# Shaping an antibody Fv against a Cyanovirin-N domain-containing protein

The starting design is an antibody Fv that lies across strands and neighbouring loops of its target, a Cyanovirin-N domain-containing protein, mostly using its heavy chain.

Target: MKSFSLLLACSLSSVFAVEYFQVFSLRSCEGETGRLKPYPNGCDNLEGFKSGAFGNSGKIKLYTESGCSGESFEVDLSKITRSCIGTDIDQTYKSVFYTP

Starting design: VH: QITLKESGPTLVKPTQTLTLTCTVSGISRTYYTVNWIRQPPGKALEWLGVIFMENDLEYNAAFMSRLTITKDNSKNQVVLTMNNMDPVDTATYYCARLIHRRGTGLLDYWGQGTLVTVSS VL: DIQMTQSPSSLSASVGDRVTITCKASQDIGSELAWYQQKPGKAPKLLIYDASTRQTGVPDRFSGSGYGTDFTFTISSLQPEDIATYFCQQGKDDLATFGQGTKLEIK

The predicted pose of the binder on its target:
Amino acid sequence: MKSFSLLLACSLSSVFAVEYFQVFSLRSCEGETGRLKPYPNGCDNLEGFKSGAFGNSGKIKLYTESGCSGESFEVDLSKITRSCIGTDIDQTYKSVFYTP
Amino acid sequence: QITLKESGPTLVKPTQTLTLTCTVSGISRTYYTVNWIRQPPGKALEWLGVIFMENDLEYNAAFMSRLTITKDNSKNQVVLTMNNMDPVDTATYYCARLIHRRGTGLLDYWGQGTLVTVSS
Amino acid sequence: DIQMTQSPSSLSASVGDRVTITCKASQDIGSELAWYQQKPGKAPKLLIYDASTRQTGVPDRFSGSGYGTDFTFTISSLQPEDIATYFCQQGKDDLATFGQGTKLEIK
């Protein structure tokens, strides 16, 4: 699991709280990187990113426009098998809504 | 072309506060990650801290009581403030950009460094 | 916190010698390790990332290997211009933890 350097470790409880989101300028969690503390039940605006690591608890919606507007892509983080989101599709997102 | 450049005073008196500015040029995104690293003359590199976003950062525990890193995205500047300077803080101070390449966080661009001397 | 222990702290070698520097991580970092060269008076320069991948423009005499906790940096045939201090850096947690450095001199 060598590429798991970006996520908060989860270990003890059956529900894991995410402390940080990490976003990347290229697909597959490559390139320039930003990290943020997500606003719970709220929207975070970012300048364009193509991939990210969002932890494994709760749900996110990734939006193609700022202010959580435009087309969206929902991920149930409790059901993902990979830490990096955005490996197969070349899509740019500009905001994220986090539901813990 | 991406460049980083450190600017600020080269001489500081003991007990004074040091303020250094890293100016980042040639970036295509407003999010970028900058590390501050120093090197006392003839000694090893000492990591001071990293800032990811304006309010997301980590400090070296040995320095965190004296250290503040801030980021001004409107100017693409990252500012290091270190309080209560002492002659042992004499070092060359670098800023460097973090990227990810093939799963590795690495520092691909470094500023040329600025020597800060702390003496009376 | 991930600690990086680099050895030796200094090394003298002759032109043409094979030089080996090691770096040990306090915990498994996979292949997430970089090597830097710092010539006197200059900023460090990235040579190798992902443990073994050479940065563009880096001569073939520089190489790296390792996985997990134990990493090796090698100069296959030392040249006069290779006088520098060499540093490893773990890239797993984005906190840029460096080894103590190896000062390389020509004898």

Numbering is sequential along each chain. CDR-H1 meets the target loop at Glu47 and Gly48, CDR-H2 surrounds target Arg35, and CDR-H3 follows target Glu30 to Thr33. Light-chain Asp94 hydrogen-bonds to target Gln22.

All structures, and all verdicts on whether binding rises, falls or holds, are computed rather than measured. Each trial mutates the best design so far, called the template, and is compared with it.

## Trial 1: heavy-chain Glu54Gly and Gly105Tyr

Q: What consequence do Glu54Gly and Gly105Tyr have for binding?

A: Predicted binding becomes far stronger, and this variant becomes the template. Neither original residue has a steady target contact. Heavy-chain Tyr105 now lies against target Phe24 and Thr33 and hydrogen-bonds to Gln22, while heavy-chain Gly54 only grazes the surface. The pose shifts, and heavy-chain Met53 and Asn55 gain hydrogen bonds to the target backbone. The ring plausibly fills empty space while glycine lets CDR-H2 settle, but their shares cannot be separated.

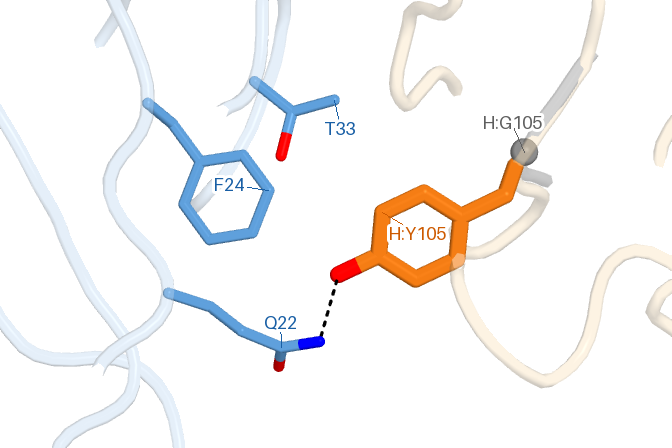
Heavy-chain Gly105Tyr beside target Gln22, Phe24 and Thr33, with the old residue gray, the new one orange and the target's residues blue. Dashes in these pictures mark polar contacts in a single prediction; a bond that most other predictions lack is treated as absent in the text.

## Trial 2: heavy-chain Asn55Glu and Arg101Lys

Q: In which direction do Asn55Glu and Arg101Lys push binding?

A: Predicted binding stays about level, and the template is kept. Heavy-chain Glu55 gives up asparagine's contacts with target Arg35, Leu36 and Lys37, while heavy-chain residue 101 merely brushes target Glu30 either way. The contacts do not explain why the loss costs so little.

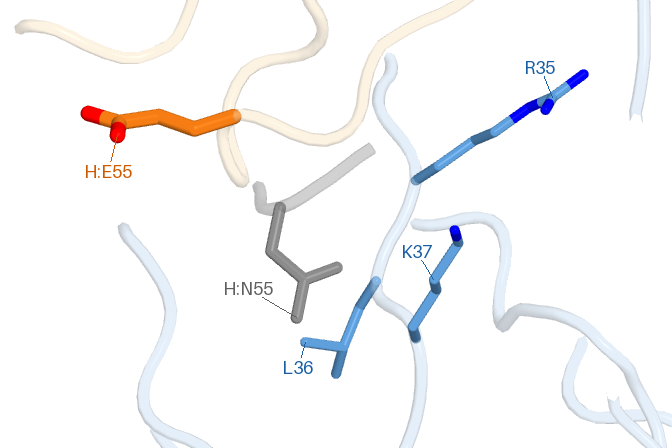
Heavy-chain Asn55Glu beside target Arg35, Leu36 and Lys37.

## Trial 3: heavy-chain Asn55Trp and Tyr105Thr

Q: How would you characterise the outcome of Asn55Trp and Tyr105Thr?

A: Predicted binding is severely impaired, so the template stays. No reliable placement on the target emerges, leaving the new contacts unknown. Threonine is probably too short to replace the heavy-chain Tyr105 ring, and tryptophan may crowd CDR-H2.

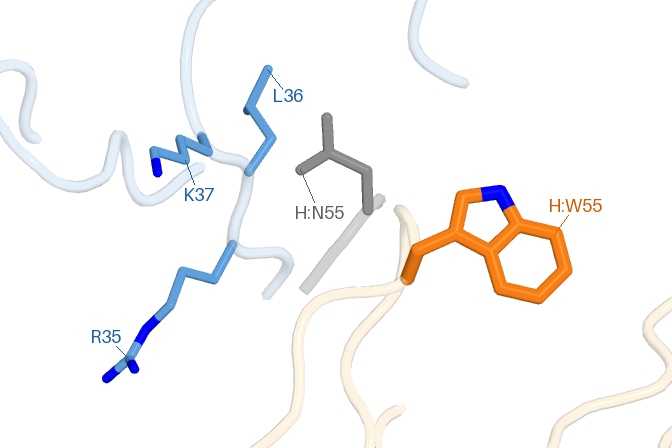
Heavy-chain Asn55Trp with target Arg35, Leu36 and Lys37.

## Trial 4: heavy-chain Tyr31Trp and Phe52Trp

Q: With Tyr31Trp and Phe52Trp, is binding tightened or loosened?

A: Greatly loosened, by the prediction, and neither mutation is kept. Heavy-chain Trp31 reaches target Glu47 and Phe49 but loses tyrosine's hydrogen bond to the target Phe24 backbone. Heavy-chain Trp52 adds target Thr33 to its contacts with Gly34 and Arg35. However, heavy-chain Met53 and Asn55 lose bonds to the target backbone, suggesting that the bulkier rings displace CDR-H2.

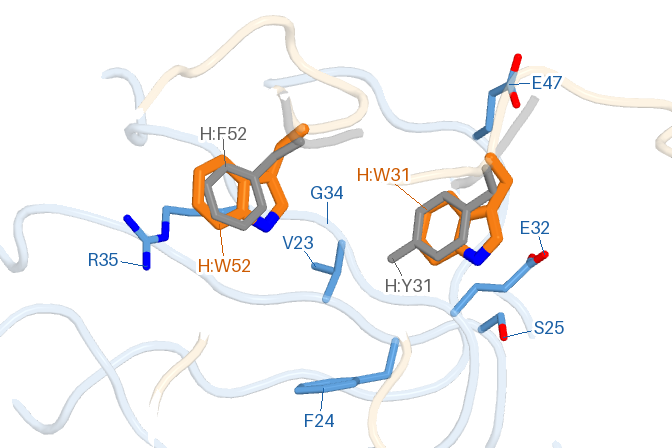
Heavy-chain Tyr31Trp and Phe52Trp among target Val23, Phe24, Ser25, Glu32, Gly34, Arg35 and Glu47.

## Trial 5: heavy-chain Tyr105Trp and light-chain Asp94Glu

Q: What do Tyr105Trp and Asp94Glu do to binding?

A: Modelled binding becomes far weaker, and the template stands. Heavy-chain Trp105 still covers target Phe24 and Thr33 and reaches Phe4, but no longer hydrogen-bonds to Gln22. Light-chain Glu94 retains the template's salt bridge to target Arg35. The pose shifts and CDR-H2 loses hydrogen bonds, perhaps to accommodate the larger side chains.

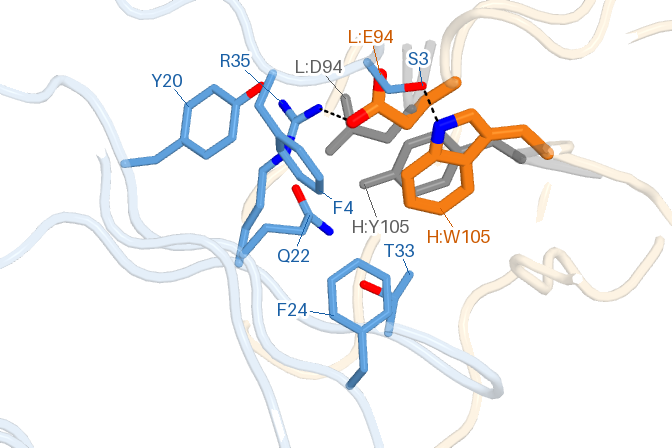
Heavy-chain Tyr105Trp and light-chain Asp94Glu with target residues including Phe4, Gln22, Phe24, Thr33 and Arg35.

## Trial 6: heavy-chain Met53Ile and light-chain Asp94Glu

Q: Which way do Met53Ile and Asp94Glu move binding?

A: Downward, as computed, so both are dropped. Heavy-chain Ile53 touches target Thr33 and Gly34 but loses methionine's reach to Leu46 and Glu47 and its backbone bond with Arg35. A shorter, branched side chain may sit less well along this strand. Light-chain Glu94 trades the salt bridge with target Arg35 for a hydrogen bond to Gln22, which may also contribute.

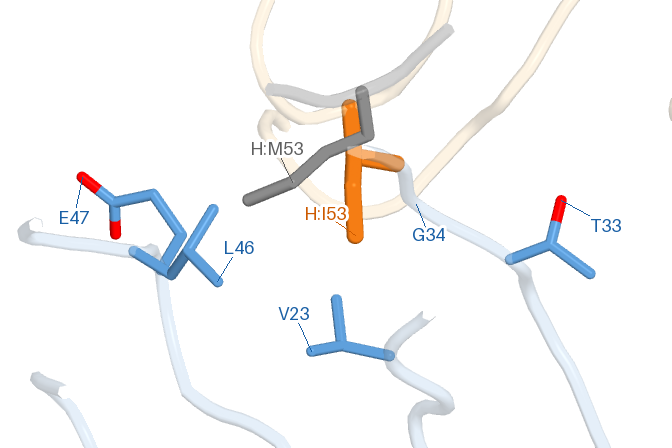
Heavy-chain Met53Ile among target Val23, Thr33, Gly34, Leu46 and Glu47.

## Trial 7: heavy-chain Tyr31Asp and Gly54Asn

Q: How would you describe binding after Tyr31Asp and Gly54Asn?

A: Predicted binding is essentially unchanged, and the template remains. Heavy-chain Asp31 abandons the ring's packing against target Val23, Phe24 and Ser25 and only skims Glu32. In a shifted pose, heavy-chain Asn54 meets target Gly34 and Leu46 and hydrogen-bonds to the Arg35 backbone. These gains may offset the lost ring.

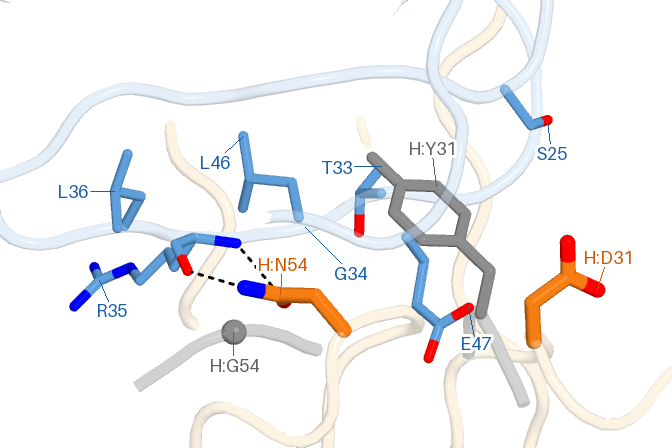
Heavy-chain Tyr31Asp and Gly54Asn with target residues including Ser25, Gly34, Arg35 and Leu46.

## Trial 8: heavy-chain Thr30His and Leu98Tyr

Q: Do Thr30His and Leu98Tyr tighten or loosen binding?

A: They are predicted to loosen it sharply, and neither carries forward. Heavy-chain His30 still touches target Glu47 but loses both of threonine's hydrogen bonds to it. Heavy-chain Tyr98 only grazes target Thr33, where leucine fits closely. Both larger residues apparently fit less well, and either could dominate the loss.

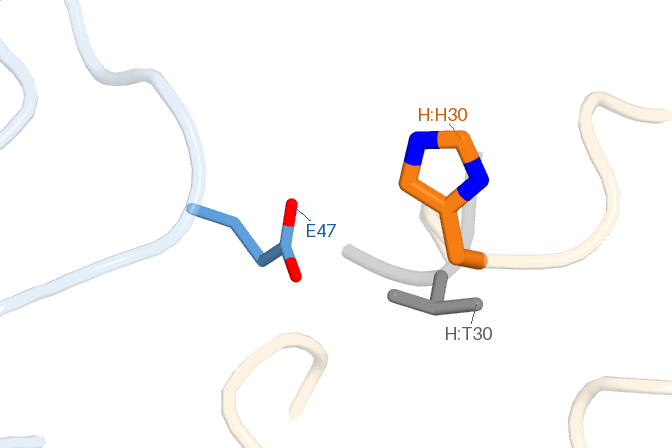
Heavy-chain Thr30His beside target Glu47.

## Trial 9: heavy-chain Tyr31Phe and Ile99Thr

Q: What effect do Tyr31Phe and Ile99Thr have on binding?

A: Computed binding becomes stronger, making this the template. Heavy-chain Phe31 loses the hydrogen bond to target Phe24 but keeps the ring's packing and extends it to Gly48 and Phe49. Heavy-chain Thr99 replaces isoleucine's packing against target Gly31 and Glu32 with a hydrogen bond to the Gly31 backbone. A small hydroxyl plausibly suits this polar loop, though either mutation could supply the gain.

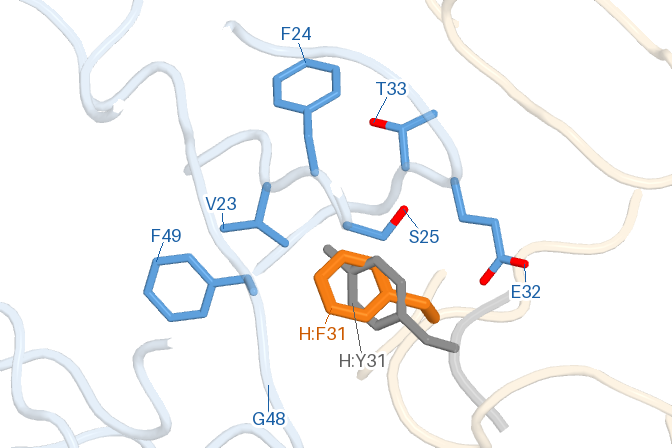
Heavy-chain Tyr31Phe among target Val23, Phe24, Ser25, Glu32, Thr33, Gly48 and Phe49.

## Trial 10: heavy-chain Ser28Pro and Phe52Asn

Q: In which direction do Ser28Pro and Phe52Asn push binding?

A: Steeply downward, in the prediction, so the template holds. Heavy-chain Pro28 touches target Glu32 but lacks serine's hydrogen bond to Glu47. Heavy-chain Asn52 bonds to the target Arg35 backbone but gives up phenylalanine's contact with Gly34. Glycine leaves a strand exposed, and a flat ring may cover it better than an amide does.

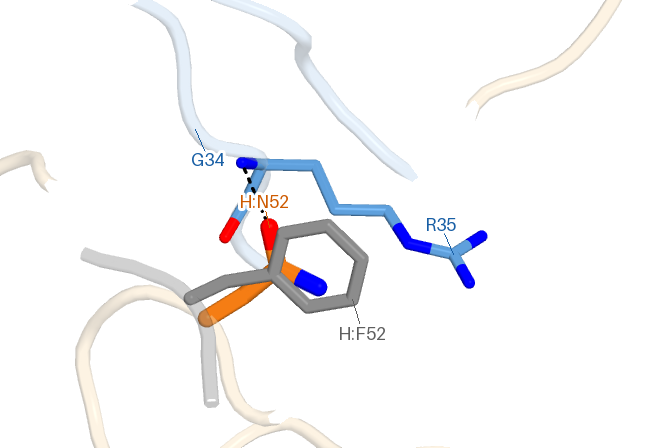
Heavy-chain Phe52Asn beside target Gly34 and Arg35.

## Trial 11: heavy-chain Ser28Val and Arg102Tyr

Q: How would you characterise the outcome of Ser28Val and Arg102Tyr?

A: Modelled binding is impaired, and both mutations are set aside. Heavy-chain Val28 has no hydroxyl and loses the hydrogen bond to target Glu47. Heavy-chain Tyr102 keeps the backbone bond to target Glu30, but removing a positive charge near this acidic loop may cost some attraction.

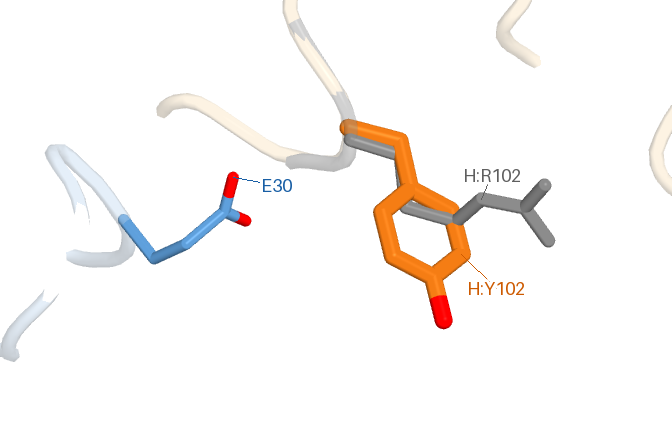
Heavy-chain Arg102Tyr beside target Glu30.

## Trial 12: heavy-chain Ile27Arg and Phe31Asp

Q: With Ile27Arg and Phe31Asp, is binding tightened or loosened?

A: Tightened, by the prediction, and this variant becomes the template. Heavy-chain Arg27 forms a salt bridge with target Glu32, which isoleucine hardly reaches. Heavy-chain Asp31 exchanges the ring's broad contacts for packing and a backbone hydrogen bond with target Glu47, while heavy-chain Arg29 and Tyr32 gain contacts. Because Asp31 also appears in the neutral trial 7, the salt bridge is a likely contributor, though it is not isolated.

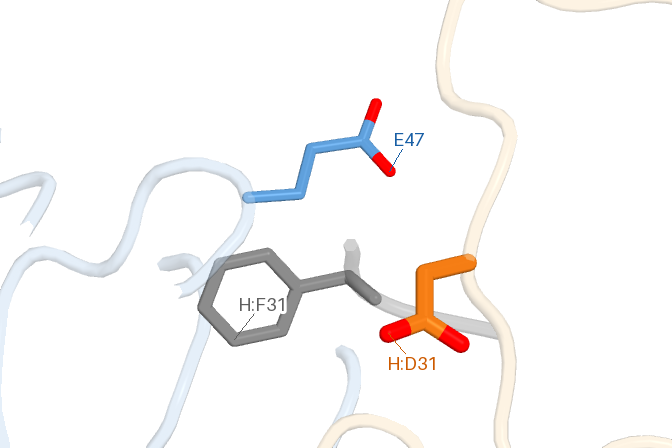
Heavy-chain Phe31Asp beside target Glu47, with the old binder laid onto the new pose.

## Trial 13: heavy-chain Thr30Lys and Arg97Asn

Q: What consequence do Thr30Lys and Arg97Asn have for binding?

A: Little or none is predicted, so the template stays. Heavy-chain Lys30 loses the side-chain hydrogen bond to target Glu47 but, unlike histidine, keeps the backbone one. Heavy-chain Asn97 replaces a salt bridge to target Glu32 with a hydrogen bond. That may be tolerable because heavy-chain Arg27 also pairs with this glutamate.

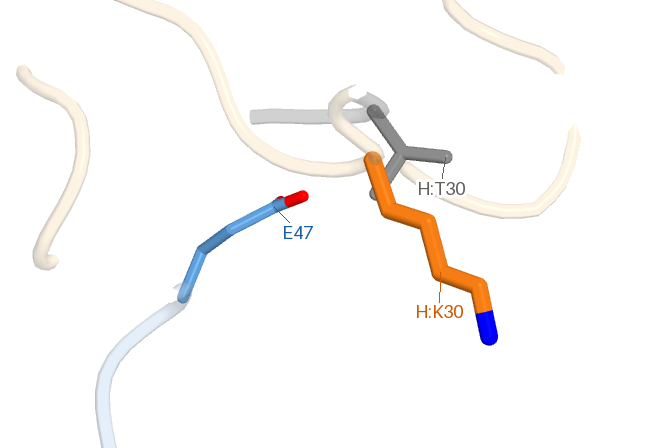
Heavy-chain Thr30Lys beside target Glu47.

## Trial 14: heavy-chain His100Trp and Tyr105Leu

Q: Which way do His100Trp and Tyr105Leu move binding?

A: Far downward, as modelled, and neither is retained. Heavy-chain Trp100 preserves histidine's contacts with target Phe24, Cys29 and Gly31 and adds Glu30. Heavy-chain Leu105 loses target Gln22 and Phe24 and scarcely reaches Thr33, and the heavy-chain Arg27 salt bridge also breaks. The missing tyrosine seems the likelier cause.

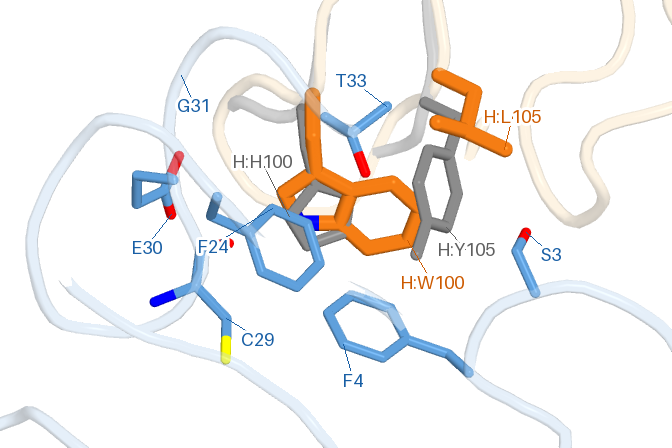
Heavy-chain His100Trp and Tyr105Leu with target residues including Phe24, Cys29, Glu30, Gly31 and Thr33.

## Trial 15: heavy-chain Asp31Ala and Tyr32Asn

Q: How would you describe binding after Asp31Ala and Tyr32Asn?

A: Predicted binding is badly impaired, leaving the template in place. Heavy-chain Ala31 still touches target Glu47 but loses its backbone hydrogen bond, and heavy-chain Asn32 only brushes target Glu32, where tyrosine rests firmly. The heavy-chain Arg27 salt bridge and Thr30 backbone bond also disappear, suggesting that one or both replaced residues help position CDR-H1.

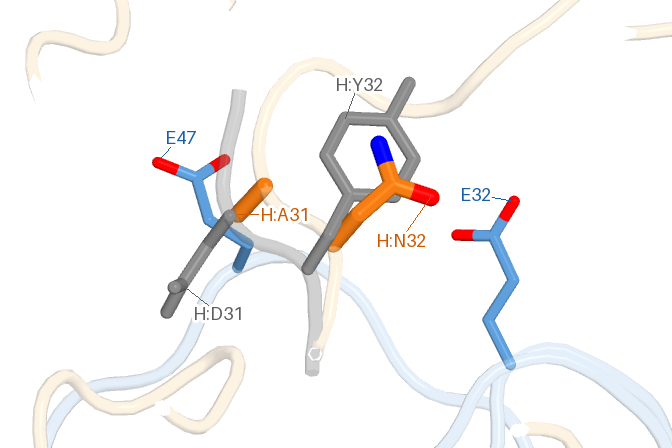
Heavy-chain Asp31Ala and Tyr32Asn beside target Glu32 and Glu47.

## Trial 16: heavy-chain Ser28Met and Asp56Leu

Q: Do Ser28Met and Asp56Leu tighten or loosen binding?

A: They are expected to loosen it, and the template is kept. Heavy-chain residue 28 only skims target Glu47 before and after. Heavy-chain Leu56 adds contacts with target Tyr20 and Leu36 but forfeits salt bridges to Arg35 and Lys37. Nonpolar packing is probably a poor substitute for charge at this basic patch.

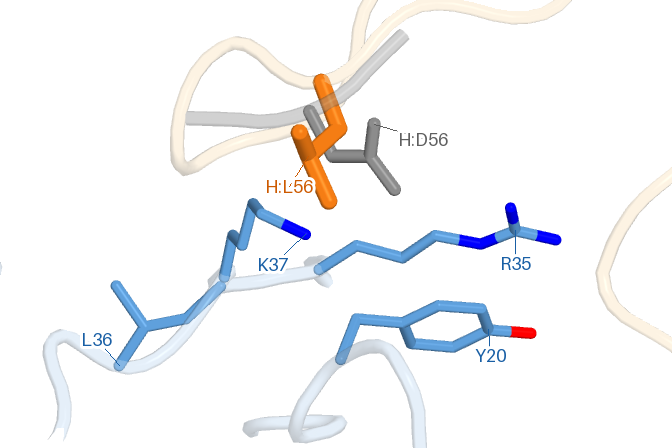
Heavy-chain Asp56Leu among target Tyr20, Arg35, Leu36 and Lys37.

## The best-ranked design

The trial 12 variant ranks highest, with predicted binding far stronger than at the start. It carries heavy-chain Ile27Arg, Tyr31Asp, Glu54Gly, Ile99Thr and Gly105Tyr, and its interface is modelled with confidence.

Final design: VH: QITLKESGPTLVKPTQTLTLTCTVSGRSRTDYTVNWIRQPPGKALEWLGVIFMGNDLEYNAAFMSRLTITKDNSKNQVVLTMNNMDPVDTATYYCARLTHRRGTYLLDYWGQGTLVTVSS VL: DIQMTQSPSSLSASVGDRVTITCKASQDIGSELAWYQQKPGKAPKLLIYDASTRQTGVPDRFSGSGYGTDFTFTISSLQPEDIATYFCQQGKDDLATFGQGTKLEIK

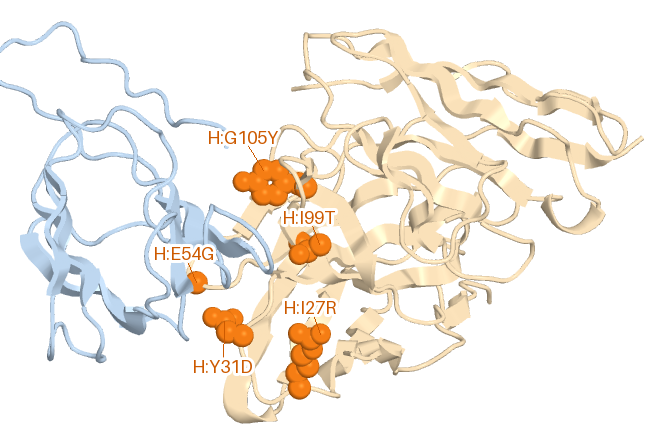
The whole final complex, with the target pale blue, the binder pale orange and the side chains that differ from the start as orange spheres.

## What this target wants from a binder

Every trial pairs two mutations, so preferences at single positions are inferences. The predictions favor tyrosine at heavy-chain 105, covering target Phe24 and Thr33 and reaching Gln22, and phenylalanine at heavy-chain 52, over target Gly34 and Arg35. Every variant replacing either ring fares far worse, even with tryptophan.

They also favor matched charges: heavy-chain Arg27, supported by Arg29 and the more replaceable Arg97, against target Glu32, and heavy-chain Asp56 and Glu58 with light-chain Asp94 around target Arg35.

Hydrogen bonds and close packing complete the fit. Heavy-chain Thr99 and His100 bond to target Gly31, and heavy-chain Met53, beside a small Gly54, lies along the target strand. Heavy-chain Leu98 and Tyr32 rest on target Thr33 and Glu32, respectively, and the backbone of heavy-chain residues 30 and 31 holds target Glu47, with no ring required at 31.

The predictions disfavor stripping charge from heavy-chain Asp56, putting nonpolar residues at heavy-chain 28, and adding bulk that touches more of the target at the expense of existing hydrogen bonds.